Designing a minibinder against the C-terminal domain of DnaA

The binder covers a largely helical surface of the C-terminal domain of DnaA, the bacterial chromosomal replication initiator. Helices near the two ends of the domain form a hydrophobic patch there, bordered by charged side chains. All structures and effects described here come from computer prediction, so real binding may differ.

The target sequence is MGENEKLARQVGMYLCHRHSGKKLKEIGALFGVKETAIAEARRLLSRKLKEDRHLAKTVETIRRELKI

The starting binder, 77 residues long, is MSEQERFIERALEAIIRLAGRKSSRLGRLARELASKTRREGAYTAEYALEFAQLLVVIMTESEEVVEREFRRLIEEV

The predicted pose of the binder on its target:
């Protein structure tokens, strides 16, 4: 329950950052975190995607449907 | 159209497609959410994030959980 919400938030931030045109600073303000924390979370998510094939497929499906 | 509005429109279309693959009932809820979002002009950064998170929820949670999230968002918008 809490882990799935955390994961959804991390992926949501990633998708918004990559494809909404928001700079890290603006996204940080929306989530109440610093720019450096967002950049680190993005790096950790990238590593997680390389290690977890099911998560990678989920994100890839979402990217394809978003046409990105 | 702004980048934010474009992302929200793409997210709503993806929500409709992915929810519909899960069930026809979720597909109908997804179309209802999209219709209300467009009607209310709810193209905010907060909803961009909500919809991106909803895509993950659709892919990772049970139909029951997904339906609950759709109904919450439909009420909020």
């Amino acid at each position: 329950m809490g882990e799935n919400e955390k994961l959804a938030r991390q992926v949501g931030m990633y998708l918004c950052h990559r494809h909404s045109g928001k700079k890290l600073k603006e996204i940080g303000a929306l989530f109440g975190v610093k720019e450096t924390a967002i950049a680190e979370a993005r790096r950790l998510l990238s590593r997680k995607l390389k290690e977890d094939r099911h998560l990678a497929k989920t994100v890839e499906t979402i990217r394809r449907e978003l046409k990105i | 159209m702004s980048e934010q509005e474009r992302f929200i429109e793409r997210a709503l279309e993806a929500i409709i497609r992915l929810a519909g693959r899960k069930s026809s009932r979720l597909g109908r809820l997804a179309r209802e959410l999209a219709s209300k979002t467009r009607r209310e002009g709810a193209y905010t950064a907060e909803y961009a994030l909500e919809f991106a998170q909803l895509l993950v929820v659709i892919m990772t949670e049970s139909e029951e959980v997904v339906e609950r999230e759709f109904r919450r968002l439909i009420e909020e918008v």

The binder meets the target mainly through its first and third helices. Each design is compared with the parent, the best design up to that point, and every substitution is in the binder.

What does V56→A do in the third helix, where the valine rests against target A8 and V11? Computed binding stays about level, and the parent is kept. Alanine reaches the same residues, which may be why the smaller side chain is tolerated, although binder F7 loses its contact with target L15.

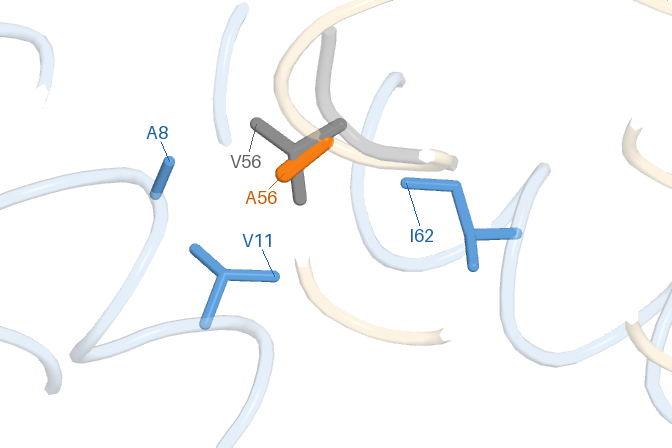
V56→A beside target A8, V11 and I62, with the old side chain in gray, the new one in orange and target residues in blue. The close-ups each come from a single predicted structure, whose polar contacts are dashed; some don't hold up in repeat predictions, and the text doesn't count them.

How does R10→Q fare in the first helix, where the arginine lies against target L66? Predicted affinity hardly moves, so the parent stays. Glutamine forms a hydrogen bond to the backbone of L66, suggesting that a flexible polar side chain can serve here without a positive charge.

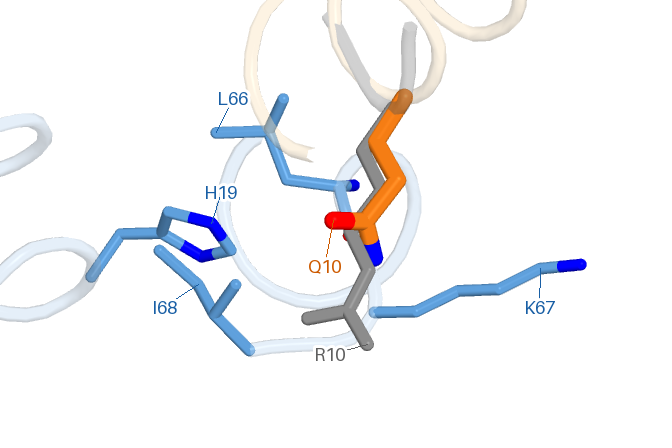
R10→Q with target H19, L66, K67 and I68.

What follows from E3→A, at a first-helix glutamate that only grazes target S20? The design is about as good a predicted binder as the parent and does not replace it. Alanine brushes target S20 and G21, and the position seems too peripheral to matter much.

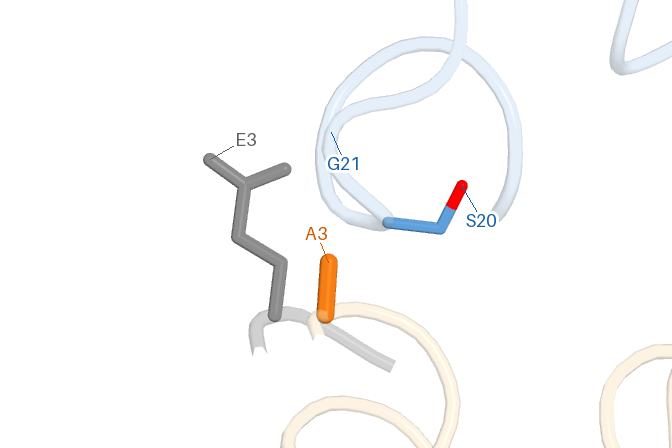
E3→A near target S20 and G21.

Binder E61, in the loop after the third helix, makes a hydrogen bond to target N4, so what is the effect of E61→T? Computed binding is essentially unchanged, and the parent remains. The shorter threonine scarcely reaches N4, and binder F7 slips off target L15. The hydrogen bond probably contributes little, as is common where water can compete.

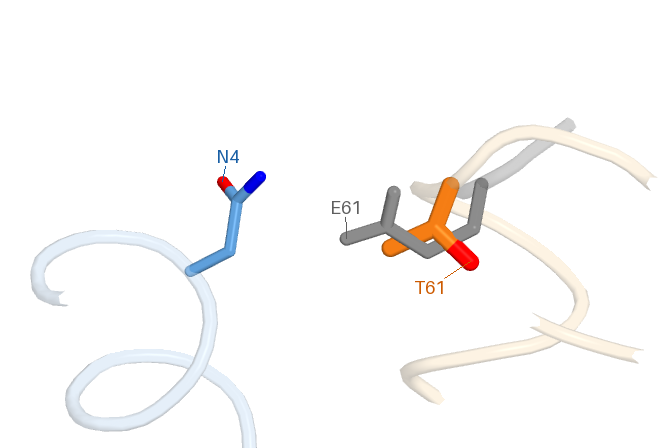
E61→T beside target N4.

And what of E61→D, which shortens that same partner of target N4 but keeps its charge? Predicted affinity again holds steady, leaving the parent in place. Aspartate preserves the hydrogen bond, while binder F7 loses target L15. With similar results whether the bond is kept or lost, this loop position looks permissive.

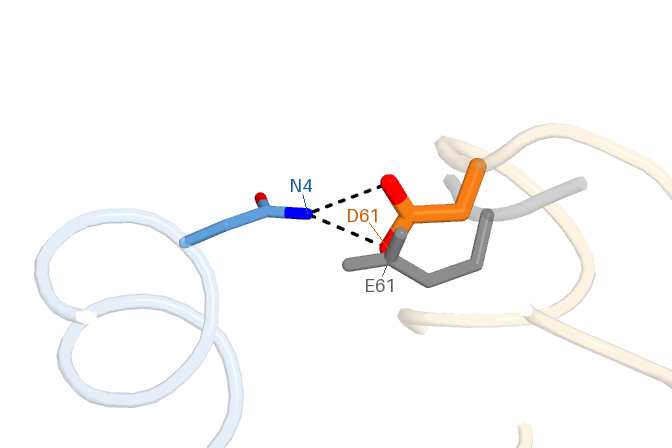
E61→D beside target N4.

What happens with L18→A, which trims a first-helix leucine lying against target E65? Computed binding goes down, and the substitution is dropped. The binder can no longer be placed reliably, so there are no new contacts to interpret. Leucine may cover the hydrocarbon part of E65 or support the binder's own fold in a way that alanine cannot.

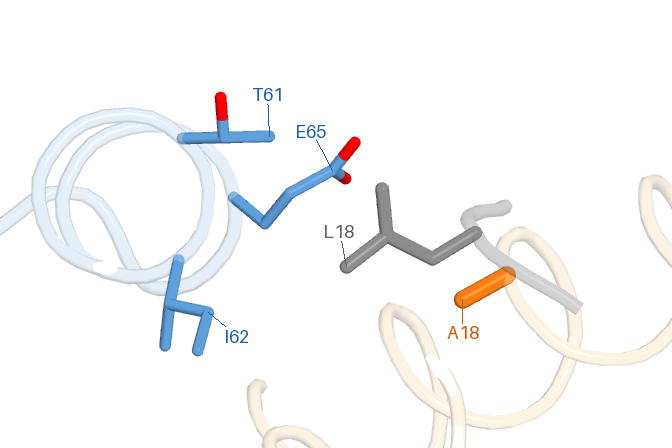
L18→A with target T61, I62 and E65.

How does R10→F compare, putting an aromatic ring where arginine touches target L66? It is a much poorer predicted binder and is set aside. Its position on the target is uncertain. Since glutamine is tolerated, lost charge is an unlikely explanation; more plausibly, a rigid ring that cannot donate a hydrogen bond is ill suited to this exposed stretch of target backbone.

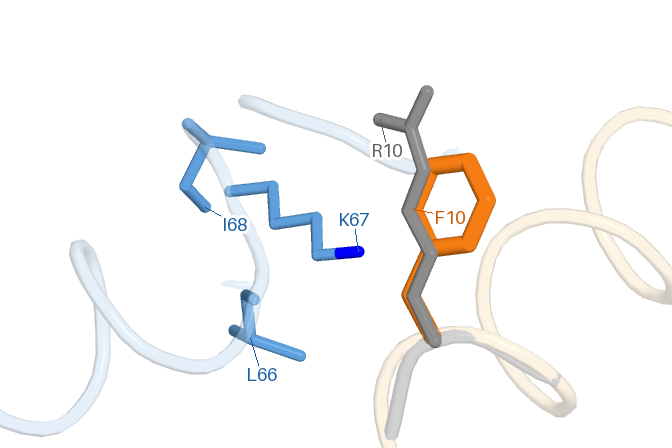
R10→F laid onto the parent's pose, with target L66, K67 and I68.

What comes of Q53→M + L55→Y in the third helix, where the glutamine touches target R9 and the leucine sits against target I62 and L66? Predicted affinity falls sharply, and the parent is retained. No dependable arrangement of the complex emerges. One substitution removes a polar group beside an arginine and the other adds bulk at the hydrophobic patch, but this design cannot tell their effects apart.

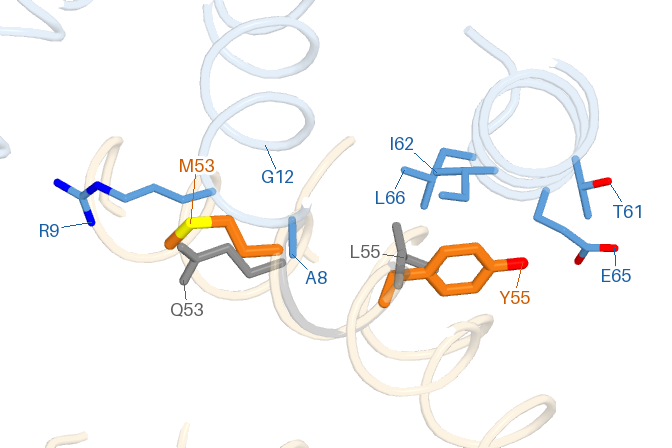
Q53→M + L55→Y with target A8, R9, G12, T61, I62, E65 and L66.

Binder F7, in the first helix, nestles among target L15, C16, H19, S20 and L66, so what does F7→L bring? The substitution is predicted to destabilize the complex and is not kept. The binder's placement becomes unclear. Leucine is hydrophobic too, but it probably fills less of this site than the broad, flat ring does.

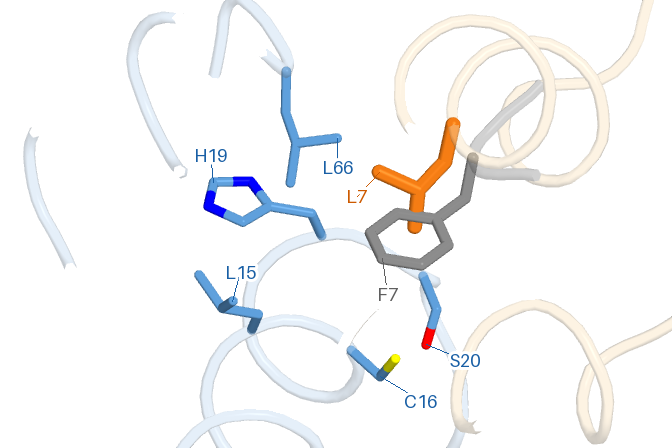
F7→L among target L15, C16, H19, S20 and L66.

What is the result of A52→I + L55→Y in the third helix, where the alanine faces target G12 and L15 and the leucine touches target I62 and L66? Computed binding goes up, and this design becomes the parent. I52 reaches target L15, C16, H19, L66 and I68, while Y55 keeps I62 and L66 and adds E65.

The binder also shifts on the target. Its F7 leaves target L15 and C16 and picks up I68, and its R10 now makes a hydrogen bond to the backbone of target L66 and lies along K67. The larger side chains probably fill the hydrophobic patch more fully, though neither can take the credit alone. L55→Y also appears in the unfavorable pair with Q53→M, so tyrosine here is no guarantee of a gain.

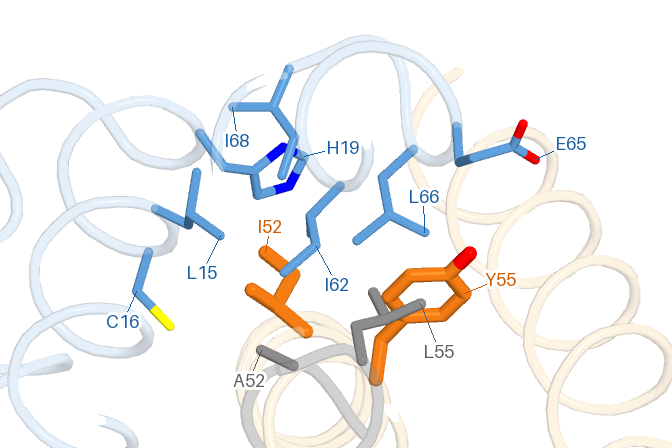
A52→I + L55→Y with target L15, C16, H19, I62, E65, L66 and I68.

How does this parent take V56→I, which enlarges the valine facing target A8 and V11? Predicted affinity falls a long way, so valine stays. The model finds no convincing placement for the binder. Alanine is tolerated here in the starting design, and together the results suggest a tight space against the target helix, with little room for anything beyond valine.

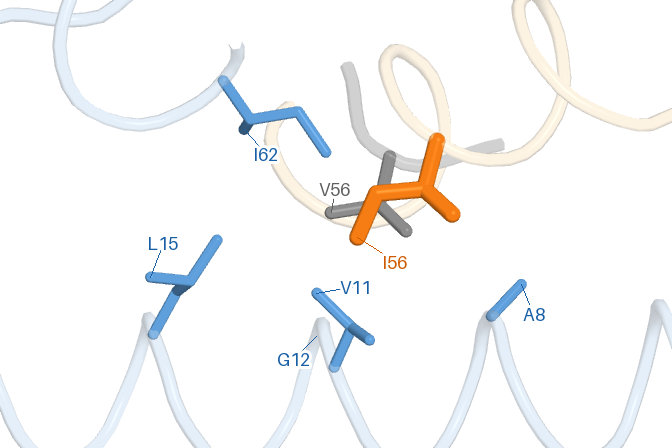
V56→I with target A8, V11, G12, L15 and I62.

What about Y55→W, at the tyrosine lying across target I62, E65 and L66? The design is a far poorer predicted binder and is discarded. Its contacts cannot be read with confidence. Tryptophan's fused rings may be too wide for a site that accommodates leucine or tyrosine.

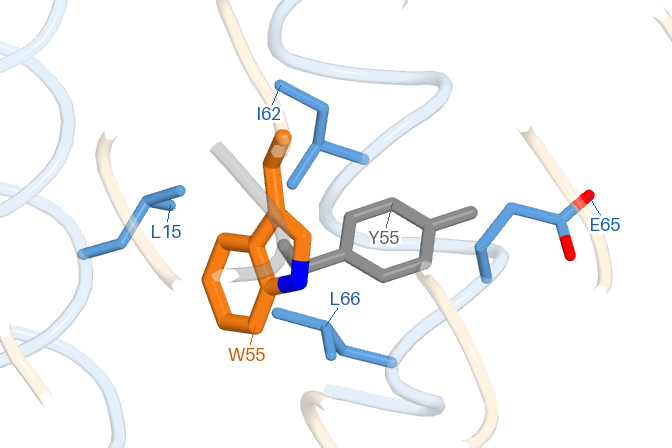
Y55→W with target L15, I62, E65 and L66.

What does I52→V do, shortening the isoleucine that touches target L15, C16, H19, L66 and I68? Computed binding goes down steeply, and isoleucine is retained. With no trustworthy model of the complex, the cause can only be inferred, but the extra carbon may be needed to reach across the patch. The starting design manages with alanine, though with L55 and a different placement, so this need may be specific to the shifted arrangement.

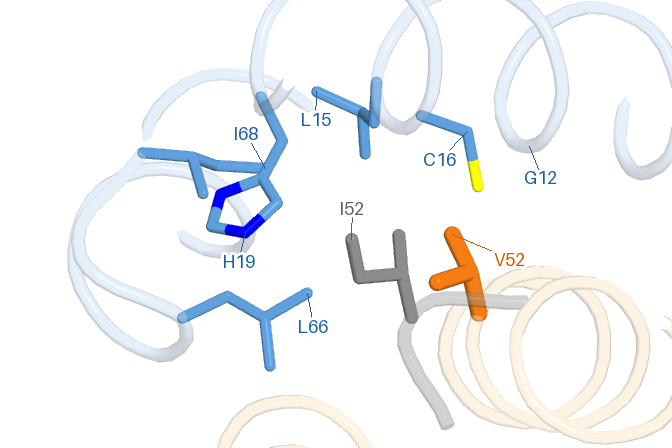
I52→V with target G12, L15, C16, H19, L66 and I68.

Now that binder R10 bonds to the backbone of target L66 and rests on K67, how does R10→V fare? It is predicted to destabilize the complex greatly, and the parent stands. The binder has no well-defined position. Valine cannot make the side-chain hydrogen bond and is less comfortable in a helix. Like the phenylalanine and glutamine results, this points to a preference for long, polar side chains.

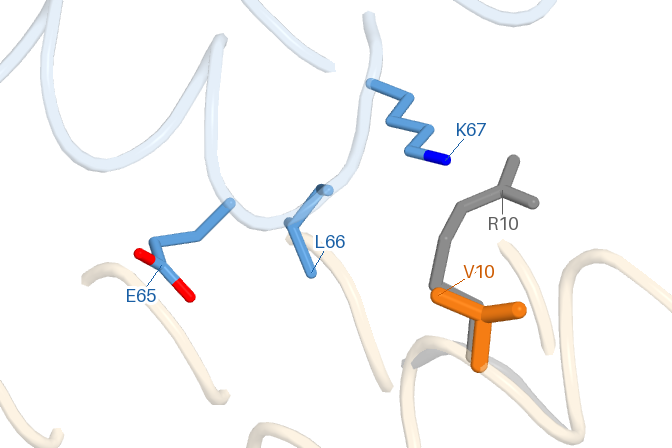
R10→V laid onto the parent's pose, with target E65, L66 and K67.

What does F7→L do in this parent, where the ring touches target H19, L66 and I68? Predicted affinity falls markedly, and phenylalanine is kept. Once more the docking is uncertain. Leucine is unfavorable in both arrangements, which strengthens the inference that the ring's size and shape matter.

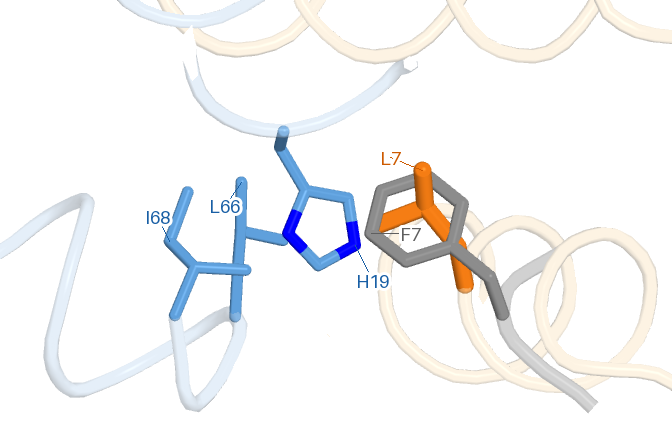
F7→L with target H19, L66 and I68.

What happens with F7→H, which offers a different ring to target H19, L66 and I68? This is a much poorer predicted binder, so it goes no further. No reliable contacts can be assigned. Histidine is flat but smaller and more polar, and its nitrogens probably make it a poor neighbor for leucine and isoleucine.

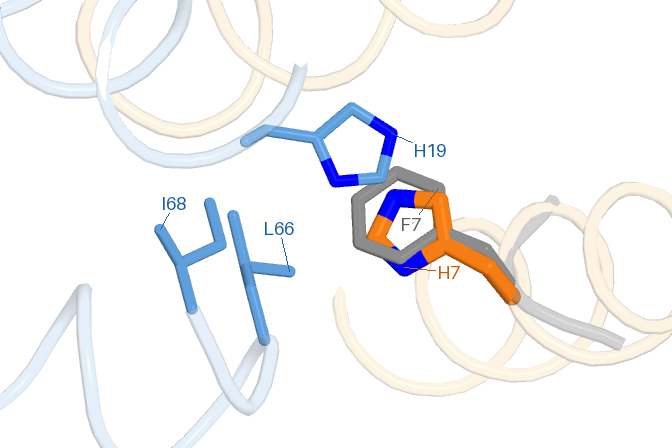
F7→H laid onto the parent's pose, with target H19, L66 and I68.

What is the effect of Q53→Y, at a third-helix glutamine that in this parent touches target F31? The design is a better predicted binder and takes over as the parent. Tyrosine keeps F31 and also reaches target R9, while binder E61 gains contact with target N4 and a hydrogen bond to the backbone of E5. An aromatic ring can sit well against both a phenylalanine and an arginine, which may explain the gain. The earlier methionine at this position comes with a second substitution and a different parent, so it offers no direct comparison.

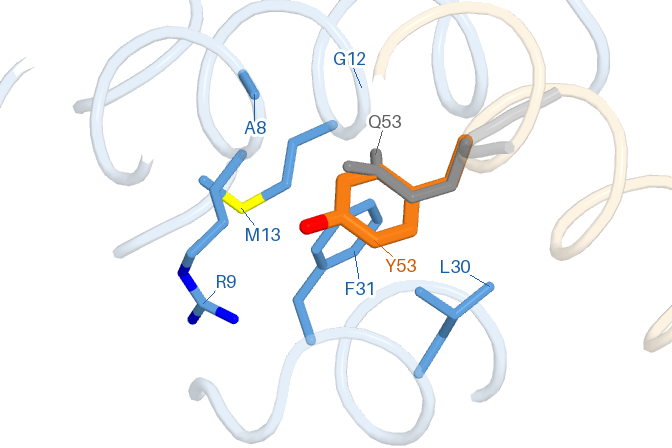
Q53→Y with target A8, R9, G12, M13, L30 and F31.

How does F7→Y turn out, adding a hydroxyl to the ring that lies against target H19, L66 and I68? Computed binding goes down a great deal, and the parent is unchanged. The prediction does not settle on a dependable complex. The hydroxyl may crowd the site or be buried without a partner. Together with leucine and histidine, this suggests a close match to phenylalanine's shape and nonpolar character.

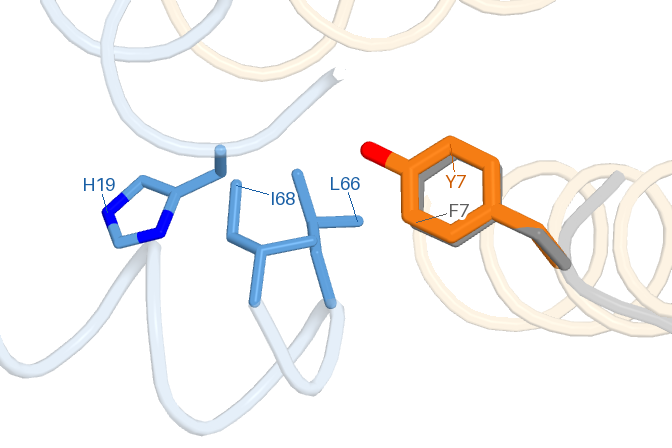
F7→Y with target H19, L66 and I68.

What follows from A48→Y, at a third-helix alanine that just brushes target H19? Predicted affinity rises, and the substitution is carried forward. Tyrosine lies against target S20 and K22. Binder Q4 gains a hydrogen bond to K22, and binder A45 and L49 come into contact with that lysine too, while binder F7 and I52 lose target H19. The ring probably extends the interface over a loop that alanine cannot reach, with its face suited to the lysine's hydrocarbon chain.

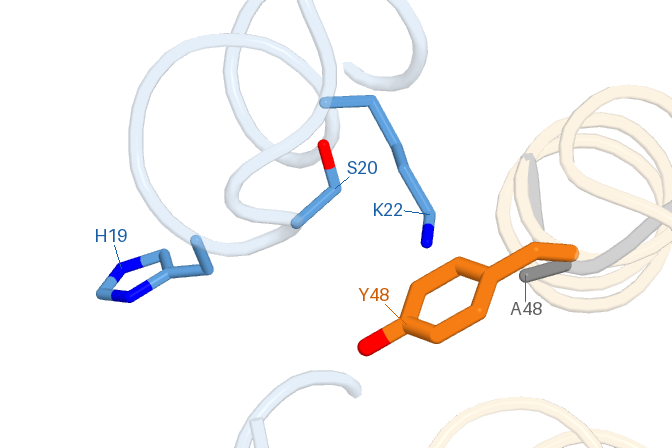
A48→Y with target H19, S20 and K22.

This design is the best overall, carrying A48→Y + A52→I + Q53→Y + L55→Y. It is a far better predicted binder than the starting design, and its interface is modelled with confidence.

Its sequence is MSEQERFIERALEAIIRLAGRKSSRLGRLARELASKTRREGAYTAEYYLEFIYLYVVIMTESEEVVEREFRRLIEEV

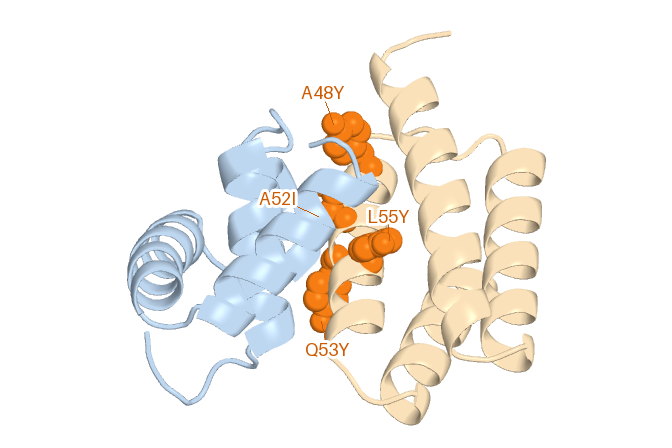
The final complex, with the target in pale blue, the binder in pale orange and the side chains that differ from the start as orange spheres.

The predictions favor a closely fitted hydrophobic center over target C16, I62, L66 and I68. On the binder, that means phenylalanine at position 7, isoleucine at 52 together with tyrosine at 55, and a side chain no larger than valine at 56, facing target A8 and V11. Binder L49 and M59 extend this surface, though neither is varied.

Around the center, the predictions favor tyrosines that reach the target's long basic side chains: binder Y53 at target R9 and F31, and binder Y48 at target S20 and K22. Binder position 10 appears to need a long polar side chain that can bond to the backbone of target L66. Binder Q4 at target K22 and the salt bridge from binder R17 to target E65 add polar contacts whose importance is untested, while binder positions 3 and 61 tolerate the changes tried in the starting design.

The changes to avoid, by these predictions, are leucine, histidine or tyrosine at binder position 7, phenylalanine or valine at 10, alanine at 18, valine at 52, tryptophan at 55 and isoleucine at 56. Added bulk is favored where there is uncovered target surface to reach, but in the fitted center a single carbon more or less can sharply lower predicted affinity.